Biochemist: Which surface does this 73-residue minibinder cover on its target, a HicB family antitoxin from a type II toxin-antitoxin system of Cytophagales?

Target: MPNKIGHEAHYNDGKHSVNVKLSLIEFEEDGLFFVYSPALDLTGYGKTHEEARDSYNVAMEEFIKYTTNKKTTAEVLANLGWNVSKKKRISAPSLSELLQSRVYLEEIFTEKQFRKTDEEVNIPSFA

Starting binder: MKEFFKKLTPSEIEQIIKESRAAFRLDYFTSNSEMFSELIEVVREILAKNTGPFMRKAAIQEAIFKVRSKYDQ

Structure prediction before any mutation:
Amino acid sequence: MPNKIGHEAHYNDGKHSVNVKLSLIEFEEDGLFFVYSPALDLTGYGKTHEEARDSYNVAMEEFIKYTTNKKTTAEVLANLGWNVSKKKRISAPSLSELLQSRVYLEEIFTEKQFRKTDEEVNIPSFA
Amino acid sequence: MKEFFKKLTPSEIEQIIKESRAAFRLDYFTSNSEMFSELIEVVREILAKNTGPFMRKAAIQEAIFKVRSKYDQ
């Protein structure tokens, strides 16, 4: 993942980043393994858990690269329900907000055997 | 709620894509219908075996990355 130490992008020179800790949900559906990030609505899958995790890592890399290259990070996060302040602070949606906005998330919690882990994500500067 | 596409036509794939709320924009070179048709085909290929809710999410996501990568370079 591209990295820049930092947080706020009150964007004078364009090189600030924010670290966030996000939940990943791991579960099975129809004989496949999934790794899902509710905050970013990103999904990995595979025939084994390891494949699913690798698939998720690729998806995360592509997400970061694309939004950084197109300079759309703030817009995409806002569309995902993130709080993006004028001081370039960001925070992920709450679990309550995610349960209302992410299709099928409640089904995972109520109907599936799942595990929760955390990941630290560096989100590059945005303006 | 479980609404599922059992036999997915290109039109059904298009609807799934439009409703997906995917994090990624489909903004390729000012609205390219050839790119969108290719997106539909790739999603359809991925969903040939599994069409459950999270597989649909994964398929759309994977297809966006694949098609977008082709046209960005």

Structural biologist: It covers target strands bearing F27, F34, L42 and Y45, helices bearing F63, Y66 and L80, and the loop residue Y104. The binder meets them mainly with its third helix and a loop around position 23. All structures and binding effects here are computed from modelled interfaces, not measured. Each variant is compared with the parent sequence, meaning the best design so far.

Biochemist: In binder helix 3, R68 rests against target Y66. What does R68Q do?

Structural biologist: It ranks worse. Glutamine still meets target Y66, and binder R25 now does too. The shorter polar side chain may offer that ring less hydrocarbon surface than arginine's long stem.

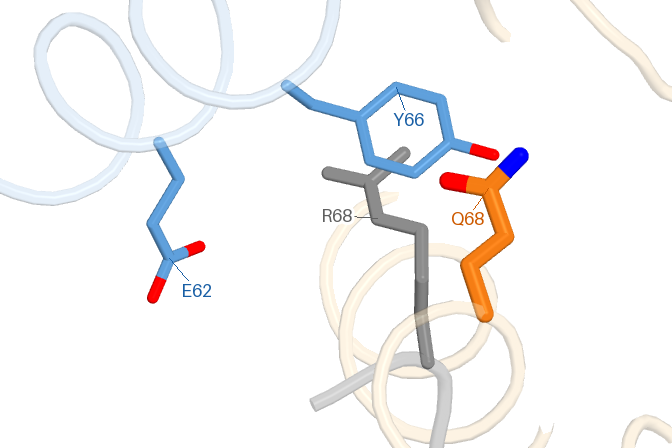
R68Q, with the old side chain in gray, the new one in orange, and target E62 and Y66 in blue. Dashes in these pictures mark polar contacts in a single prediction; the text follows the consensus of the predictions, so the two can differ.

Biochemist: Binder loop residue R21 hydrogen-bonds to the backbone of target S101. How does R21L fare?

Structural biologist: By the model, this variant is less likely to bind. Leucine's side chain cannot make that bond and finds no lasting partner, so the likely cost is a contact lost without a local replacement. Binder F54 also loses its backbone hydrogen bond to target E29.

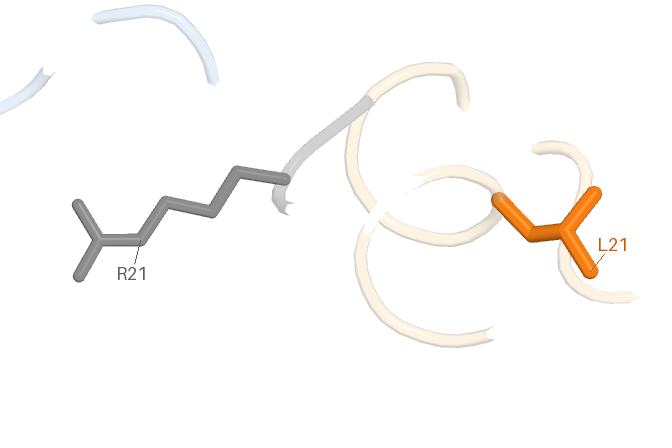
R21L, with the old binder superimposed on the new pose.

Biochemist: F54, in binder helix 3, sits among target F27, F34, Y36, Y104 and I108. What about F54L?

Structural biologist: It ranks far worse, and the model cannot place the binder reliably. Branched leucine may fit this aromatic cluster less well than a flat ring, but there are no dependable contacts to confirm that.

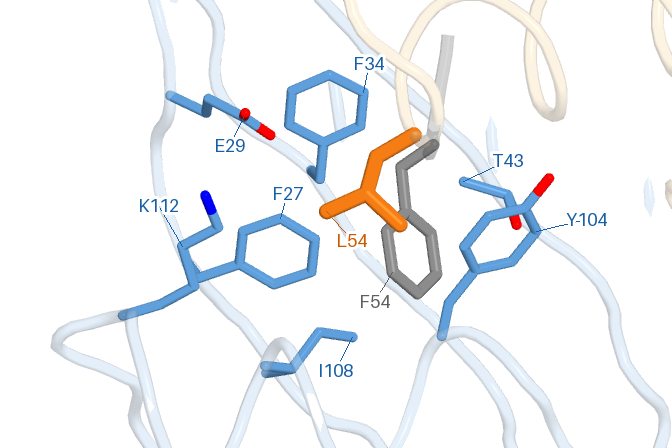
F54L with target F27, E29, F34, Y104 and I108.

Biochemist: R56, in the same binder helix, only grazes target Y104. What happens with R56W?

Structural biologist: The ranking is about the same, and the parent sequence stays. Tryptophan makes no consistent target contact, which suggests that the position is too peripheral for a large ring to matter.

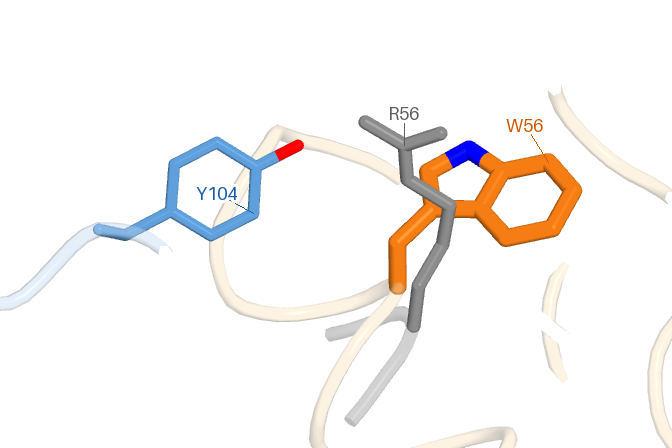
R56W near target Y104.

Biochemist: In binder helix 2, I46 just brushes target Y45. And I46P?

Structural biologist: That leaves the ranking essentially unchanged, so it is not kept. Proline has no regular target partner, while binder F54 trades some contacts for others. Proline often disrupts helices, and the contacts do not explain why it is tolerated here.

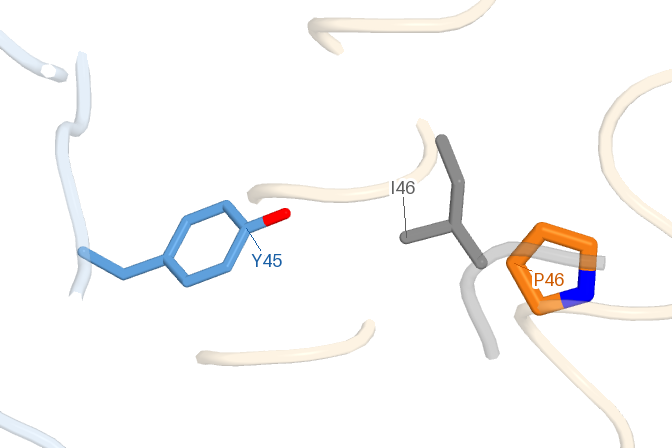
I46P near target Y45.

Biochemist: Back at binder R21, with its bond to the target S101 backbone, what does R21Y give?

Structural biologist: This variant ranks better and becomes the parent sequence. Tyrosine lies against target L42, and neighbouring binder A22 gains contact and a backbone hydrogen bond with target D41. The ring probably reaches a hydrophobic surface that leucine misses, helping to seat the loop against the strand.

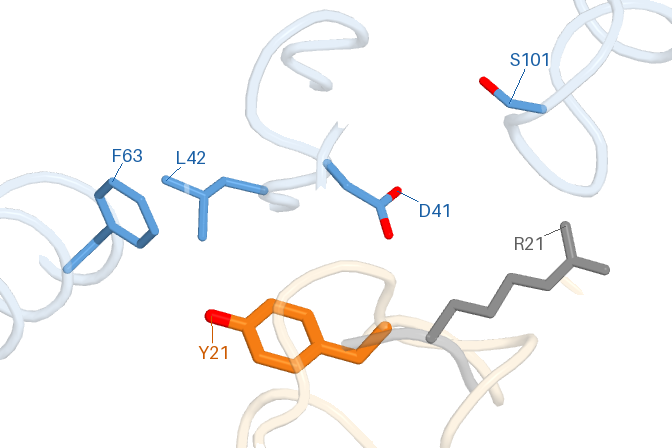
R21Y with target D41, L42, F63 and S101.

Biochemist: P53, early in binder helix 3, leans on target Y104. How does P53V compare?

Structural biologist: It is far less likely to bind, by the model, and no reliable bound arrangement emerges. Valine branches close to the backbone, which might crowd this spot or disturb the start of the helix.

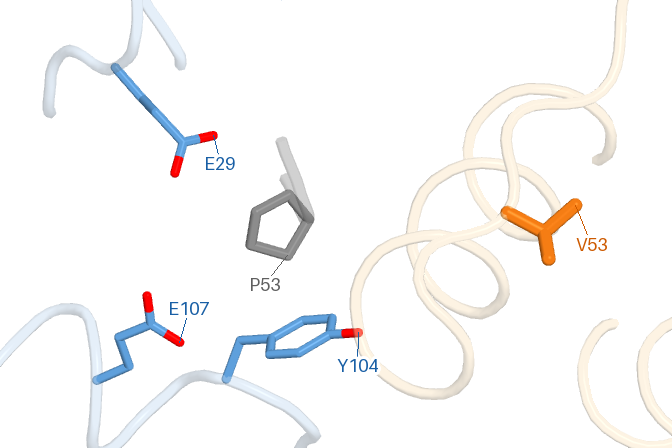
P53V superimposed on the earlier design's pose, with target E29, Y104 and E107.

Biochemist: Further along that helix, binder F65 contacts target L42, A59 and E62. What follows from F65H?

Structural biologist: The variant ranks worse, and the binder shifts. Histidine meets target V58 and E62, and binder A22 loses its hold on target D41. A smaller, more polar ring seems less suited to the hydrophobic patch around target L42 and A59.

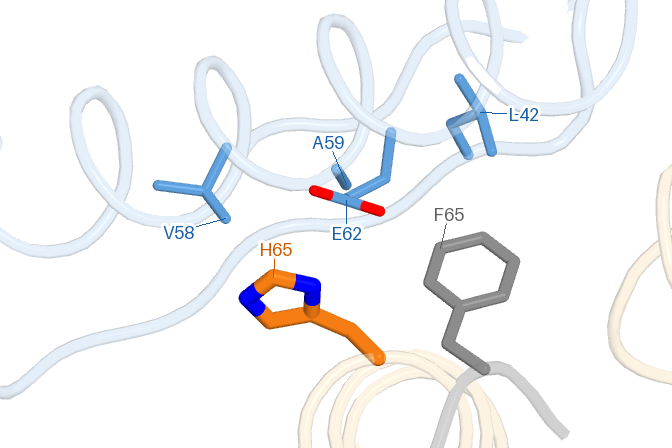
F65H with target L42, V58, A59 and E62.

Biochemist: Binder F54 now touches target F27, E29, F34, Y104, E107, I108 and K112. What does F54E do?

Structural biologist: It ranks worse. Glutamate retains several of those neighbours and forms a salt bridge with target K112, but sits near the like charges of target E29 and D30. Repulsion and the missing ring plausibly outweigh the bridge, though that bridge may be why the setback is smaller than with leucine.

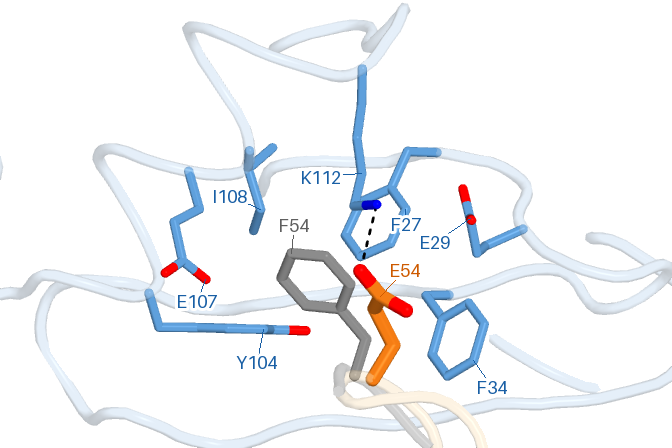
F54E with target F27, E29, F34, Y104 and K112.

Biochemist: In the binder loop, A23 sits against target L80. How about A23L?

Structural biologist: The model makes this one less likely to bind. Leucine reaches target L42 and F63 as well as L80, but binder R25 loses target V76. The added bulk may displace the surrounding loop, so touching more residues need not mean fitting better.

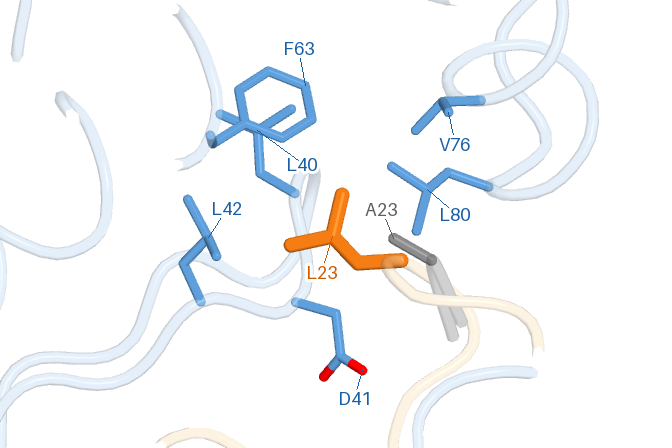
A23L with target L42, F63, V76 and L80.

Biochemist: Binder R68 still lies against target Y66. Where does R68L land?

Structural biologist: It ranks better, so the parent sequence now carries R21Y and R68L. Leucine keeps the contact with target Y66. Binder A23 gains target F63, and binder R25 and Y28 engage target T72, although binder D72 loses a salt bridge to target K70. Taken with the glutamine result, this suggests that the target's ring prefers a nonpolar partner here.

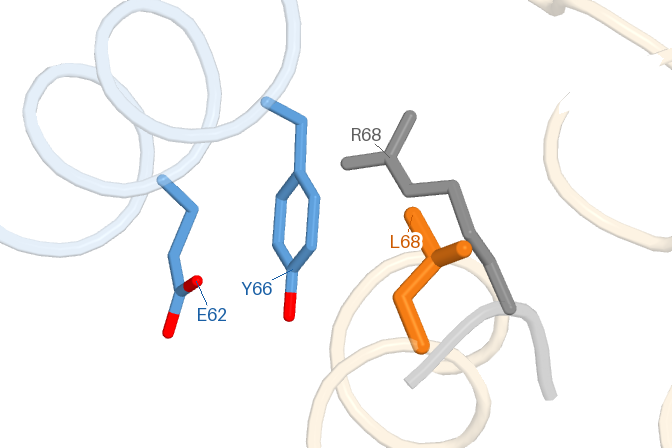
R68L beside target E62 and Y66.

Biochemist: With binder A23 now touching target F63 and L80, what does A23G change?

Structural biologist: The ranking hardly moves, and alanine stays. Glycine only skims target V76 and L80, while binder Y21 picks up target D41. Staying small appears to matter more here than alanine's methyl group does.

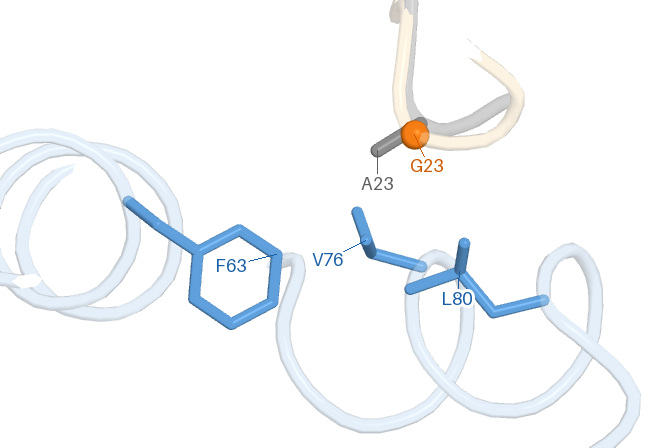
A23G with target F63, V76 and L80.

Biochemist: Next door, binder A22 touches target D41 and hydrogen-bonds to it through the backbone. And A22G?

Structural biologist: That ranks far worse. Glycine holds no stable target contact, and binder R25, Y28 and F54 each lose an interaction. Its backbone could in principle make the same bond, so I infer that added flexibility or the missing methyl group unsettles the loop.

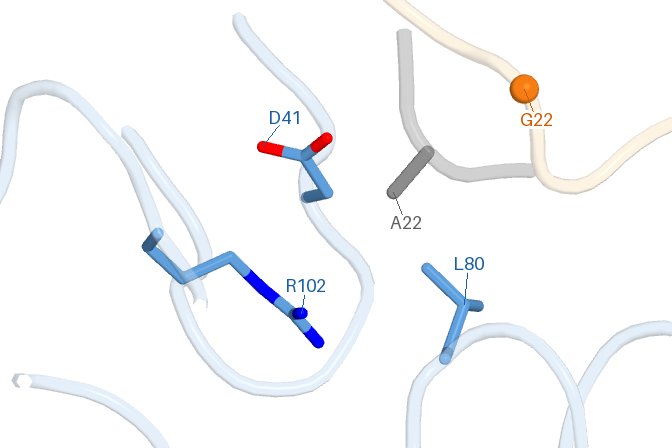
A22G with target D41, L80 and R102.

Biochemist: S69, in binder helix 3, makes a backbone hydrogen bond to target Y66. What comes of S69R?

Structural biologist: By the model it is about as likely to bind, and it is not carried forward. Arginine preserves that bond and adds a salt bridge to target E62, while binder F54 loses its bond to target E29. These may cancel, and surface salt bridges often add little because water competes for the charges.

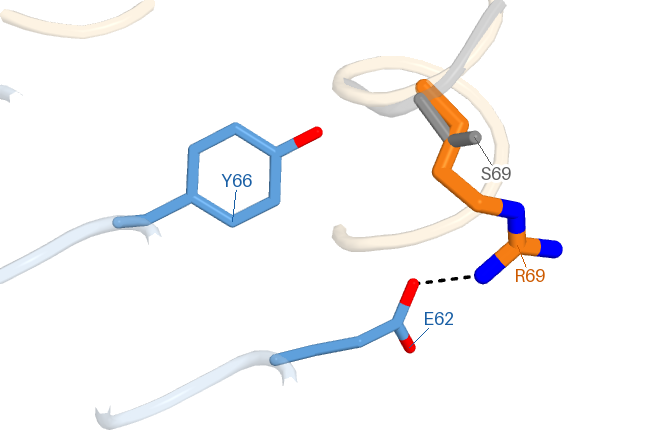
S69R beside target E62 and Y66.

Biochemist: Binder loop residue Y28 lies against target Y66, K70 and T72, hydrogen-bonding to the threonine. How does Y28D do?

Structural biologist: It ranks worse. Aspartate forms a hydrogen bond to target Y66 and a salt bridge to target K70, but the binder moves and its A22 loses target D41. The short, charged side chain may make its new bonds at the expense of the loop's placement.

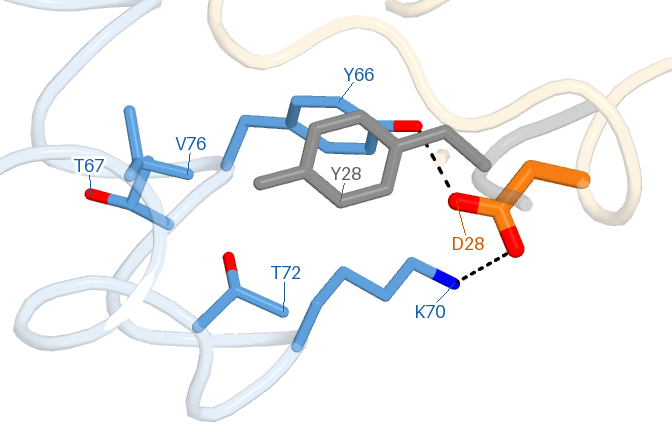
Y28D with target Y66, K70 and T72.

Biochemist: In this parent sequence, binder F54 contacts target F27, E29, F34, Y104 and I108. What about F54W?

Structural biologist: The two rank about level, so phenylalanine remains. Tryptophan keeps those contacts and the backbone bond to target E29, and also reaches target Y36 and T43. The pocket apparently accepts a larger aromatic ring without rewarding it.

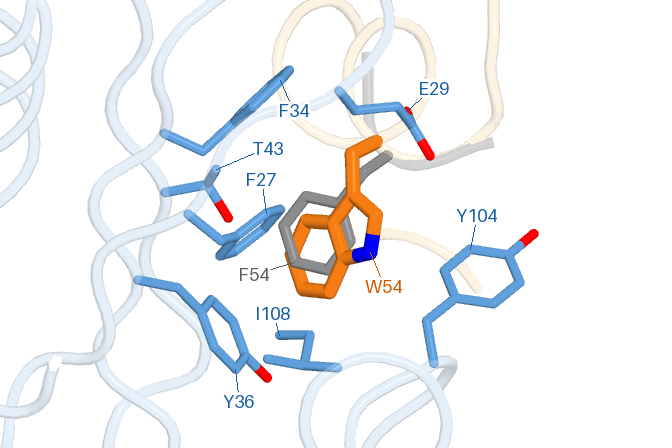
F54W with target F27, F34, Y36, T43, Y104 and I108.

Biochemist: A58, in binder helix 3, faces target T43 and Y45. What is the result of A58L?

Structural biologist: Binding is far less likely, by the model. Leucine touches the same residues, but binder A23, R25 and Y28 lose contacts with the target's helices. A larger side chain probably acts as a wedge where the binder helix runs close to the strand.

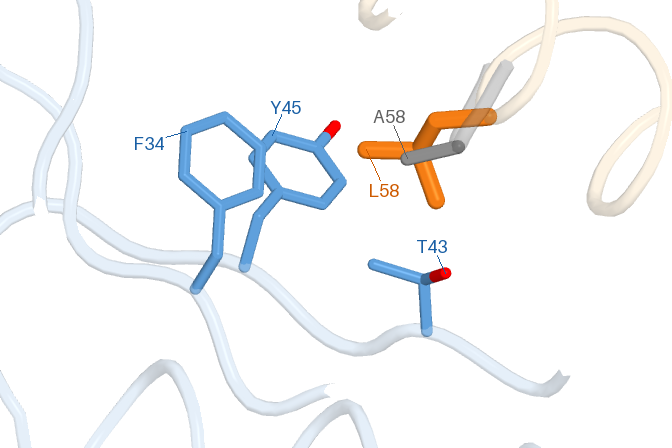
A58L with target F34, T43 and Y45.

Biochemist: Binder P53 still rests on target Y104. How does P53A fare?

Structural biologist: There is no appreciable change in rank, and proline is retained. Alanine makes only glancing contact with target E29 and Y104. Proline's ring therefore seems dispensable, which points to valine's branched shape as the earlier problem.

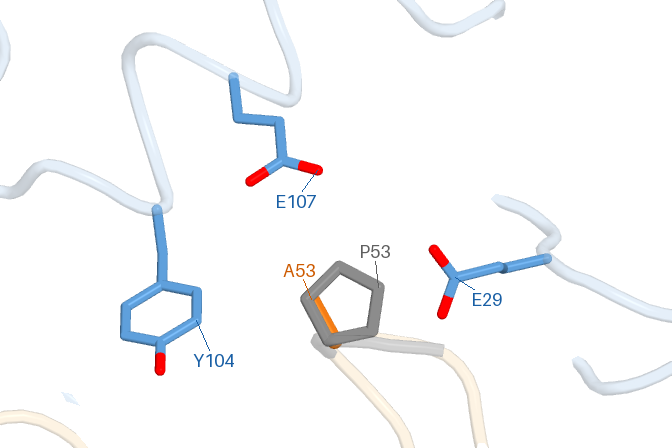
P53A with target E29, Y104 and E107.

Biochemist: Which design is best overall?

Structural biologist: The one with the mutations R21Y and R68L. It ranks far better than the start, and its interface is predicted with confidence.

Final binder: MKEFFKKLTPSEIEQIIKESYAAFRLDYFTSNSEMFSELIEVVREILAKNTGPFMRKAAIQEAIFKVLSKYDQ

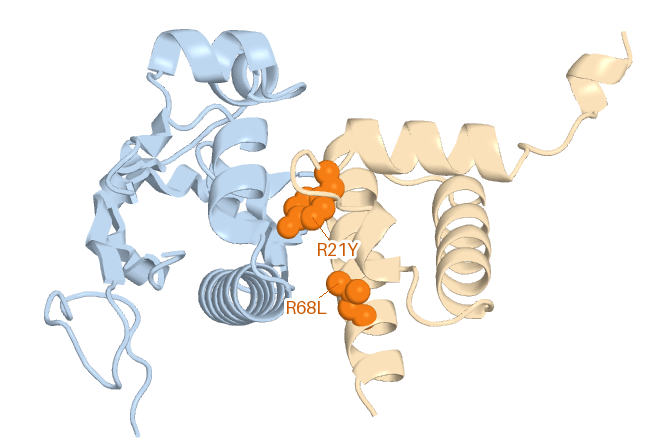
The whole final complex, with the target in pale blue, the binder in pale orange, and the side chains changed by R21Y and R68L as orange spheres.

Biochemist: So what does this target want from a binder?

Structural biologist: Along binder helix 3, the predictions favor phenylalanine or tryptophan at 54 in the target's aromatic cluster, phenylalanine over histidine at 65, and leucine at 68 against target Y66. They prefer compact residues nearby: proline or alanine at 53, and alanine at 58. Binder K57, Q61 and E62 add polar links to target D41, T43 and Y45, respectively, though no variant tests them.

In the binder loop, the predictions favor tyrosine at 21 against target L42, alanine at 22 beside target D41, a small residue at 23, and tyrosine at 28 against the target's helices.

They argue against leucine at binder positions 21, 23, 54 and 58, valine at 53, glycine at 22 and glutamine at 68. They also disfavor trading the binder's rings at 28 or 54 for acidic side chains, even when that creates a salt bridge.